Design review of a minibinder against a Micrococcales pyridoxamine 5'-phosphate oxidase N-terminal domain-containing protein

The starting design was a 74-residue minibinder: MILKMKIEYADIYVNKGDDGDYYVDLYPYLGQGYPDYYYEFEFKKKSDAKALARFLAAVLIAFLNLKDFEVEEE

Its target was a pyridoxamine 5'-phosphate oxidase N-terminal domain-containing protein from Micrococcales, or possibly one domain of it: MSDLLALGDVHFILLTTYRKNGEGVGTPVWVARDGDSLVVFTPSGTAKLKRLRHTSRVEVVECGRRGKVADGAVPVQATASIETDQGSVENVAALLKAKYGLEFRLFMAVESVASFVRRKPKAPRVAIRITAA

In silico complex, binder last:
Amino acid sequence: MSDLLALGDVHFILLTTYRKNGEGVGTPVWVARDGDSLVVFTPSGTAKLKRLRHTSRVEVVECGRRGKVADGAVPVQATASIETDQGSVENVAALLKAKYGLEFRLFMAVESVASFVRRKPKAPRVAIRITAA
Amino acid sequence: MILKMKIEYADIYVNKGDDGDYYVDLYPYLGQGYPDYYYEFEFKKKSDAKALARFLAAVLIAFLNLKDFEVEEE
């Protein structure tokens, strides 16, 4: 199993995306494996999606829930693509629900309450597919 | 800052805005990435803002069996 695909089993990865000036911005995200890829789920309109539209280059590494990376951990270089079609989004949601169980269900419930309180619909979700560089 | 609650999977803040309204900001760490994603709720009354913040915290603590959290209140 490649170093990239092994990350499909960790609780969080730090997904680093890059600004136009080359500055990396790391965000801790949930992750699942889908064949020879990793998949990530994120609301539309987030800054990481804007960064991916400039460049598909990413780095990924295991992290804690708040983004802490162990000393000596080596990031994996990879390429990310944005997938917005309903089938891809539903597939990634199913993979994450299977992996994260109750955490996934609770997060979806919190998001539903937030949408209700704000009286605004949830932002549509998009998938990010991460493959070897 | 009126209230800050740091919970294992989220931070929750209550602040008074320049417009005089009270704001609840929820920063989840449940696979959404910080700082790219948060929820914000606006209230006219401080008591309503604090009530929502405490409710969100109680839900997270109860459903996730969280044992690590911090609360700071002015």

All structures and outcomes described here came from computer prediction, and none was measured at the bench.

The binder's first helix laid L60, F63 and L64 against L106 on a target helix, while Y39 and F41 on its fourth strand met the same helix between E111 and R118. A binder loop running from Y29 to Y37 reached across target P28, W30 and F107 and toward the basic pair K48 and R51. Binder residues from I7 to D11 gathered around the target loop carrying R65 and R66. This design was the first template, meaning the best design so far, on which mutations were made and against which they were judged.

The first design carried D11E, on the binder's second strand, where the aspartate formed a salt bridge with target R66. It underperformed in silico, and no reliable bound arrangement emerged. Since the charge was unchanged, the extra methylene may have put the carboxylate in a poorer position.

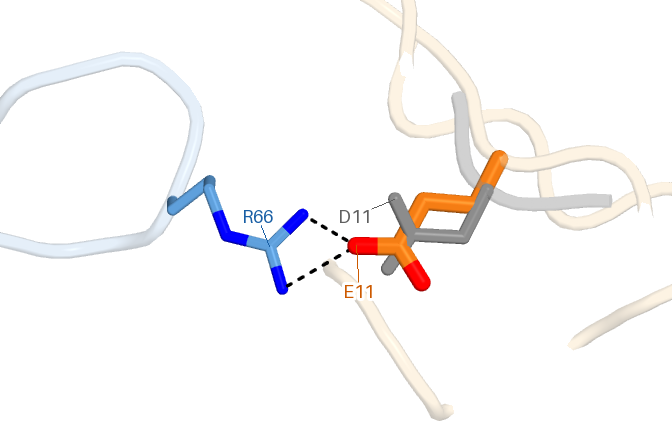
D11E beside target R66, with the old side chain in gray, the new one in orange and the target's residues in blue. Each close-up shows one of several predicted models, with close polar atoms joined by dashes; only those that persist from model to model count as bonds in the text.

L30K replaced a binder loop leucine that rested against target W30 and F107. The mutation was predicted to impair binding, and the binder's placement became uncertain. An ammonium group is costly to bury, which probably made lysine a poor substitute on this hydrophobic patch.

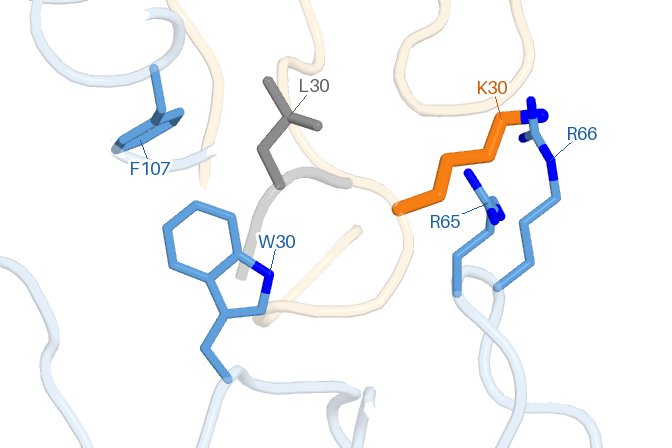
L30K overlaid on the template's pose, with target W30, R65, R66 and F107.

G33V added a side chain where the binder's backbone hydrogen-bonded to that of target P28. This design was predicted to bind worse, with no dependable model of its contacts. Glycine permits close backbone approach and unusual turns, and a branched valine could have hindered either.

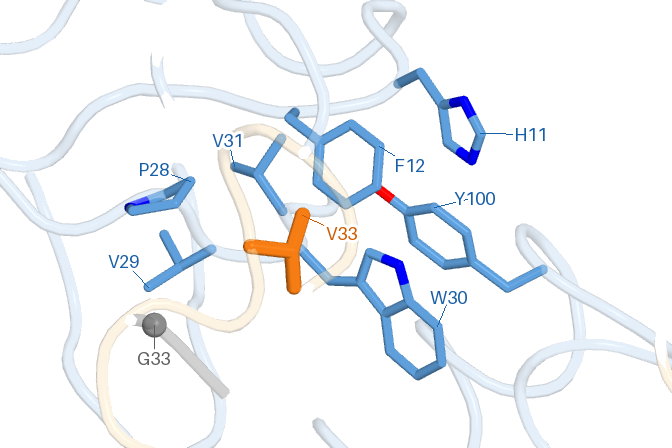
G33V superimposed on the template's pose, near target F12, P28, V29 and W30.

F41Y/L64V changed a strand phenylalanine lying on target A114, V117 and R118, and a helix leucine touching target L106. The predicted effect was roughly neutral, and the template was retained. Y41 kept the same partners, whereas V64 had no consistent contact, and a few interactions elsewhere came and went. Both substitutions seemed tolerable, although opposing effects could have cancelled.

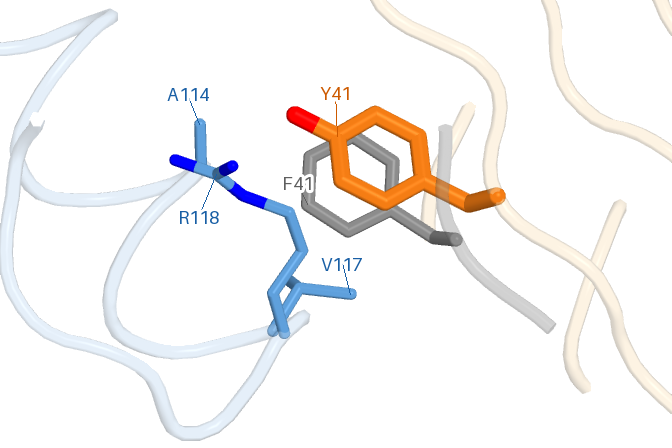
F41Y with target A114, V117 and R118.

A10D put an acid on the binder's second strand, in place of an alanine that only grazed target R66. The design underperformed badly in silico and could not be placed with confidence. So marginal a contact did not explain the loss. Aspartate is a poor strand former and may have disturbed the binder's own fold.

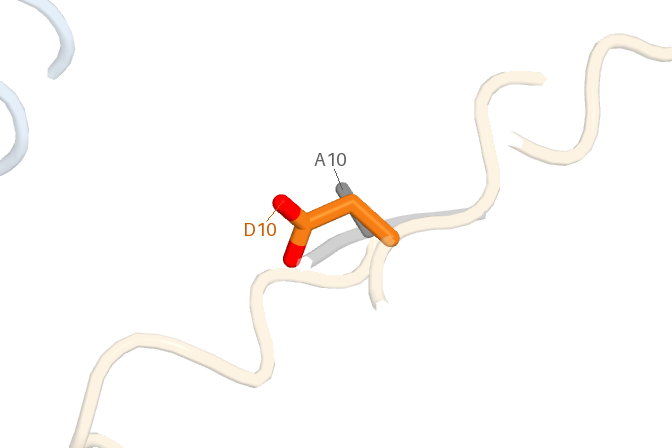
A10D, with no target residue close enough to be drawn.

G31I/D36W enlarged two binder loop residues. G31 lay at the edge of contact with target F12, P28, V29, W30 and F41, while D36 touched target T27 and formed salt bridges with K48 and R51. The pair was predicted to destabilize the complex severely, leaving its geometry unresolved. Crowding at the glycine, loss of the acid or both could have been responsible.

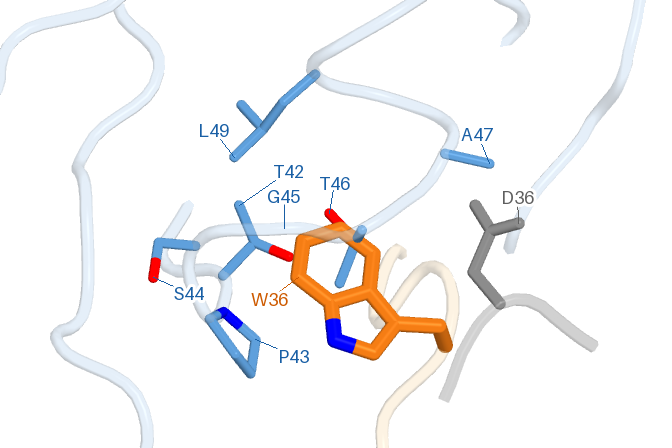
D36W overlaid on the template's pose, near target T42, P43, T46 and A47.

Y37N shortened a loop tyrosine that leaned on target P43 and T46 and hydrogen-bonded to E111. The predicted effect was strongly negative, and no trustworthy contacts could be assigned. Asparagine can also form hydrogen bonds, but it presumably lacked the reach and packing surface of the ring.

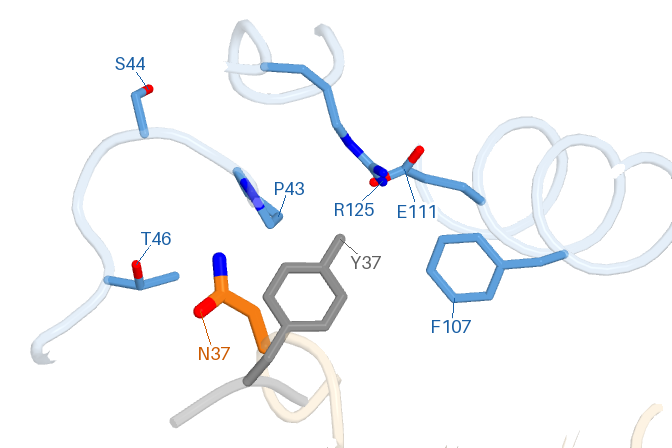
Y37N set on the template's pose, with target P43, T46, F107 and E111.

L30M offered a different hydrophobic residue in place of the leucine on target W30 and F107. It was predicted to bind much worse, without settling into a clear position. Taken with L30K, this suggested that the site favored a compact, branched side chain over a long, flexible one, even when the latter was uncharged.

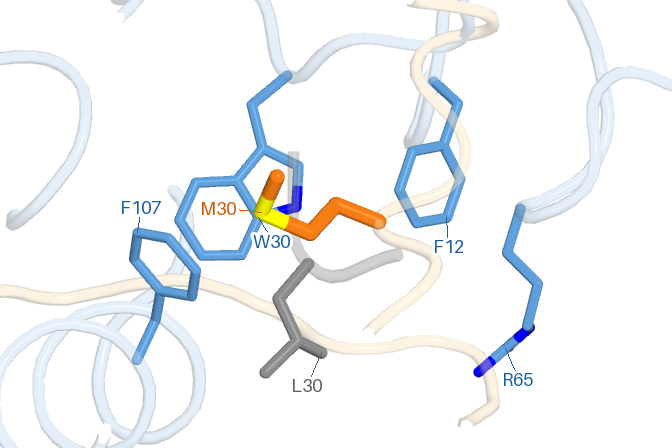
L30M superimposed on the template's pose, among target F12, W30, R65 and F107.

Y39V altered the fourth-strand tyrosine that hydrogen-bonded to target E111 and lay across E111 and A114. The mutation was predicted to impair binding greatly, and the interface was left undefined. Valine suits a strand, but it has no hydroxyl and was probably too short to cover the target helix.

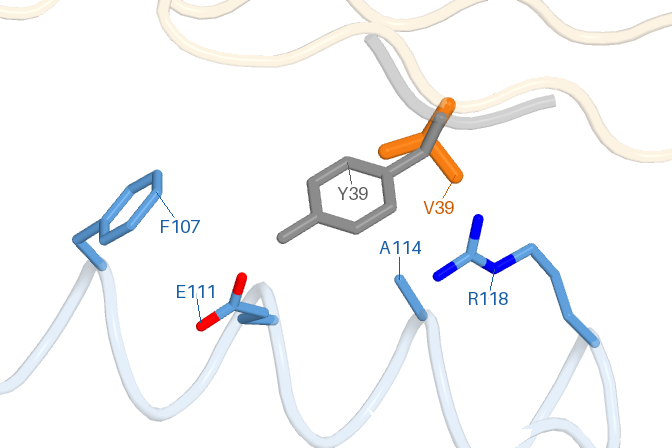
Y39V overlaid on the template's pose, with target F107, E111, A114 and R118.

D36H changed only the aspartate that sat by target T27 and paired with K48 and R51. In silico it underperformed by a wide margin, yielding no credible pose. Histidine is mostly uncharged at neutral pH, so the likely cost was the loss of a negative partner for the two basic residues.

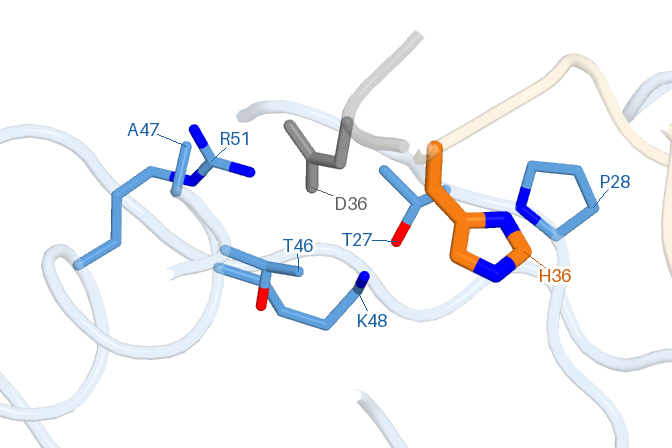
D36H set on the template's pose, near target T27, A47, K48 and R51.

Y34R/L64F replaced a loop tyrosine that brushed target T27 and P28, along with the helix leucine on target L106. The design was predicted to bind far worse, and its orientation was unclear. Arginine may have been unwelcome near an already basic surface, or phenylalanine too bulky at position 64, but the two were not tested separately.

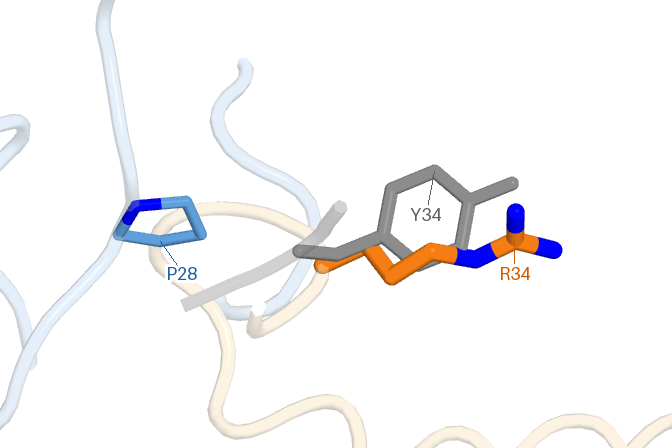
Y34R overlaid on the template's pose, beside target P28.

Q32D/Y39L exchanged a loop glutamine touching target F107 and the tyrosine that engaged target E111 and A114. A large destabilization of the complex was predicted, with no reliable view of the new contacts. Like valine, leucine could supply neither ring nor hydroxyl at position 39, though a charge beside F107 might also have contributed.

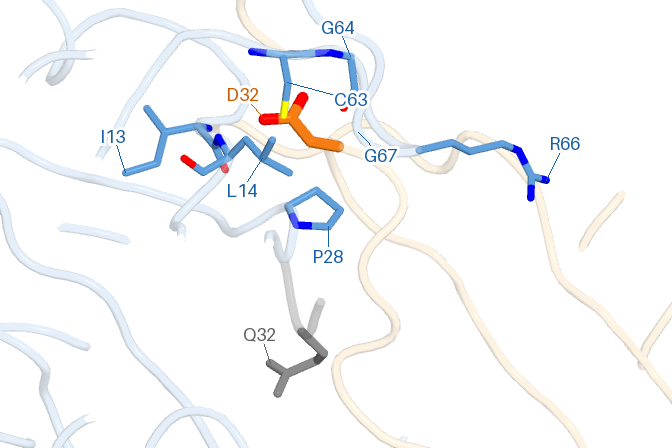
Q32D superimposed on the template's pose, near target P28, C63, G64 and R66.

Y29E introduced an acid where the binder's tyrosine both lay against target R66 and hydrogen-bonded to it. The predicted effect was sharply negative, and the binder found no convincing position. Although glutamate complements arginine in charge, it apparently could not replace the aromatic ring, which may also have supported the binder loop.

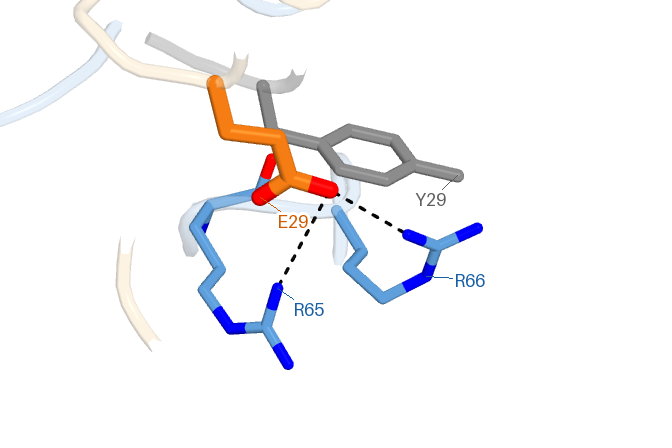
Y29E with target R65 and R66.

L60F enlarged a leucine on the binder's first helix that contacted target L106. This design outperformed the template in silico and took its place. F60 reached target V110 as well as L106. Elsewhere, binder Y29 gained a backbone hydrogen bond with target R65, L30 met target L106, and D36 met target A47. The ring probably filled space along the hydrophobic face of the target helix and seated the binder more closely.

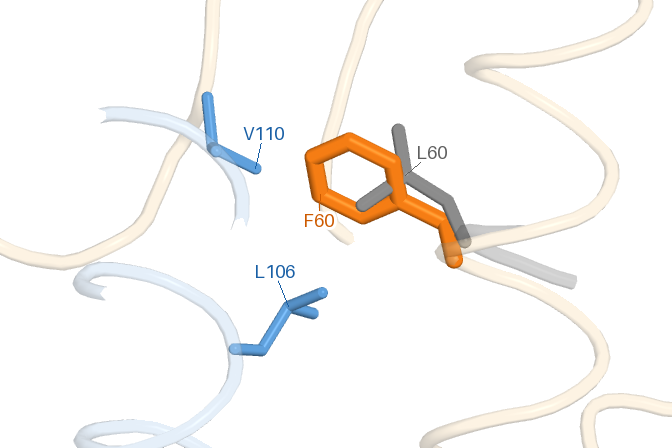
L60F with target L106 and V110.

D36E/V59L was made on the template containing F60. There, D36 touched target T27, A47 and K48, hydrogen-bonded to the K48 backbone and formed salt bridges with K48 and R51, while V59 scarcely reached target L106. The pair was predicted to improve binding greatly, and both mutations were carried forward. E36 kept the salt bridges and the hydrogen bond, L59 packed against L106, and binder Y9 gained a hydrogen bond to target R65. A longer reach for the acid or fuller helix packing could have helped, and this design alone did not distinguish them.

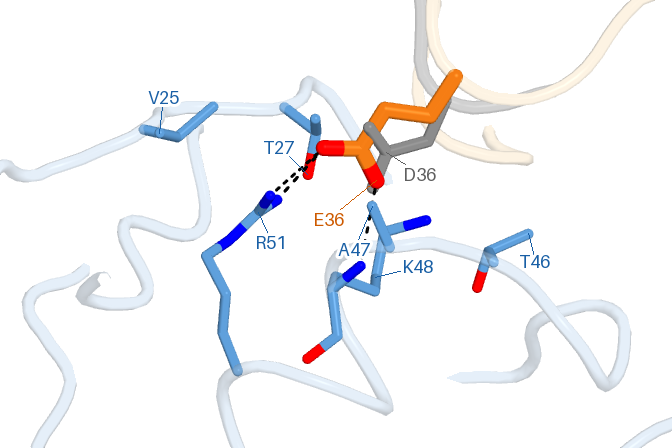
D36E with target T27, A47, K48 and R51.

I7S placed a small polar residue on the first strand, where isoleucine had engaged target R66 through a backbone hydrogen bond. The design was predicted to bind better and became the template. S7 kept that bond, and binder L59 gained contact with target A109. However, binder Y9 lost its hydrogen bond to target R65, Q32 its contact with target P43, and E36 its salt bridge with target K48. These changes did not readily explain the gain.

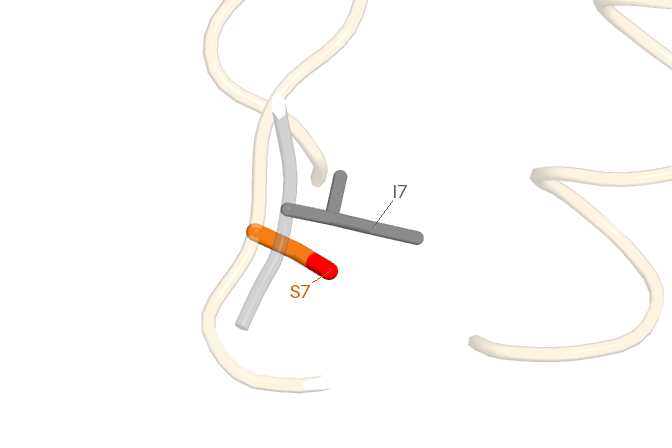
I7S, with no target residue near enough to be shown.

L30I/E36I put isoleucine at two loop positions, where L30 contacted target W30, L106 and F107, and E36 touched target T27 and paired with R51. It underperformed the template heavily in silico. I30 retained the leucine's partners, but I36 made no lasting contact, and new interactions of binder E8 with target R65 and binder Q32 with target T42 did not compensate. Loss of the acid was the likelier cause, in line with D36H, although position 30 had also been sensitive to substitution.

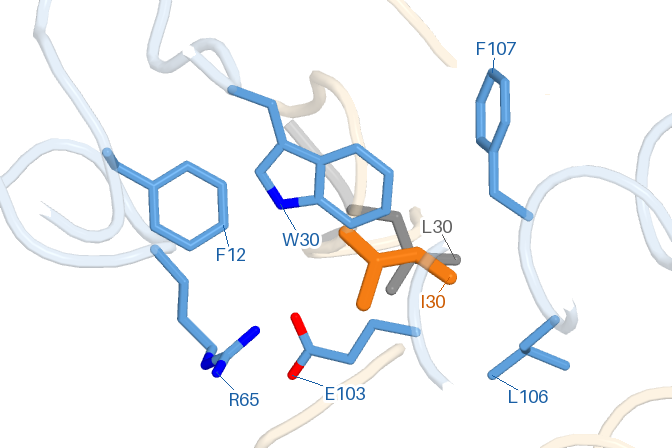
L30I with target F12, W30, L106 and F107.

S7Q/Y34E changed the serine with the backbone bond to target R66, and a tyrosine that only skimmed target T27, P28 and R66. Predicted binding was essentially unchanged, so neither mutation was kept. Q7 preserved the bond and E34 remained peripheral, near target P28. Added contacts elsewhere, including binder F43 against target V117, brought no evident benefit. Neither mutated side chain appeared central to the interface.

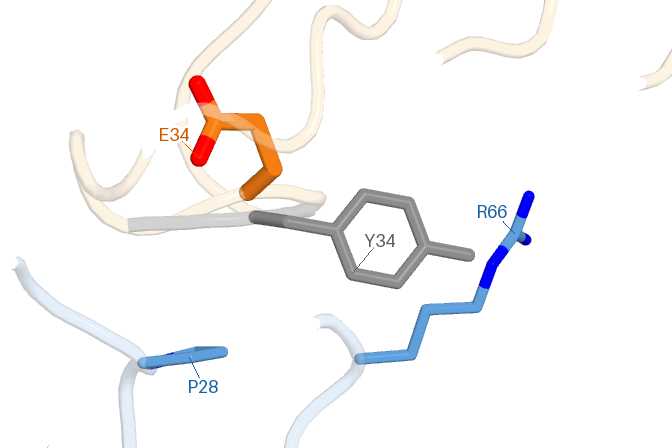
Y34E with target P28 and R66.

L59V restored the original valine where the template's leucine lay against target L106, A109 and V110. The design performed about as well as the template in silico, and L59 stayed. V59 made only glancing contact with L106, so the leucine's extra packing seemed to be worth little. This pointed to D36E as the main source of the gain from D36E/V59L, with the caveat that the template had since acquired S7.

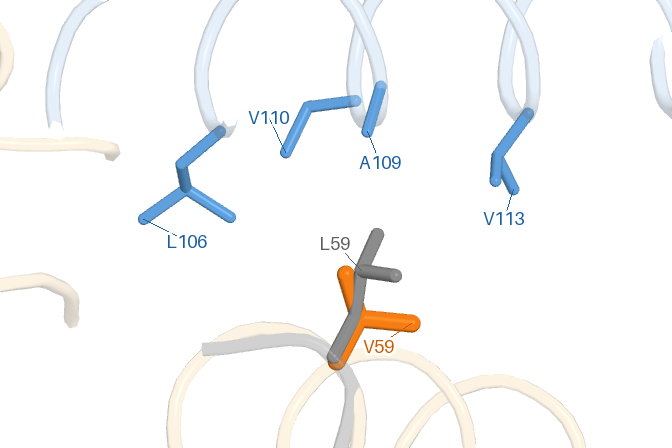
L59V with target L106, A109, V110 and V113.

The best design overall was I7S/D36E/V59L/L60F, which had a confidently modelled interface and was predicted to bind far better than the start: MILKMKSEYADIYVNKGDDGDYYVDLYPYLGQGYPEYYYEFEFKKKSDAKALARFLAALFIAFLNLKDFEVEEE

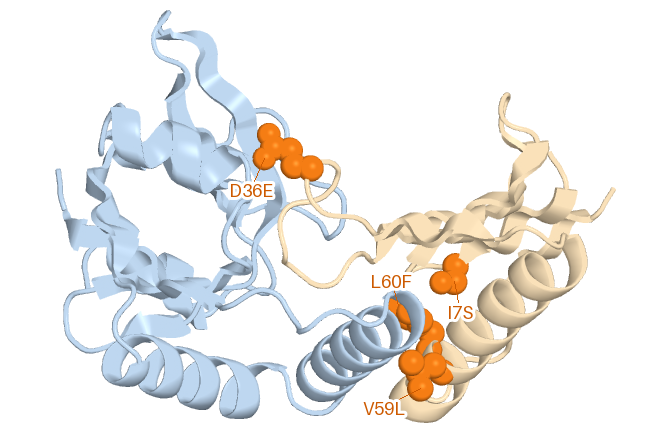
The whole final complex, with the target in pale blue, the binder in pale orange and the side chains that differ from the start as orange spheres.

Across the series, the predictions favored a binder that covered the target helix from L102 to V117 with hydrophobic side chains. Binder L52, F55, L59, F60, F63 and L64 did this in the final model, alongside F41. The clearest benefit on that face came from an aromatic ring at position 60, spanning target L106 and V110. Position 59 accepted either valine or leucine, and F41Y/L64V was tolerated as a pair.

They also favored an acid at binder position 36, facing target K48 and R51, probably glutamate in preference to aspartate. Around target R65 and R66, the preferred binder residues were the shorter aspartate at 11 and tyrosine at 29, while position 7 bonded through the backbone and did better with serine than with isoleucine. Tyrosines at 37 and 39 combined packing with hydrogen bonds to target E111. In the binder loop, leucine at 30 suited target W30 and F107, and glycines at 31 and 33 made backbone hydrogen bonds with target W30 and P28.

The predictions argued against removing the charge at 36, trading tyrosine 29, 37 or 39 for a smaller residue, putting a flexible chain at 30, or adding bulk at 33 and possibly 31. Nor did they reward an acid merely for being near a target arginine, since both A10D and Y29E were predicted to weaken binding severely.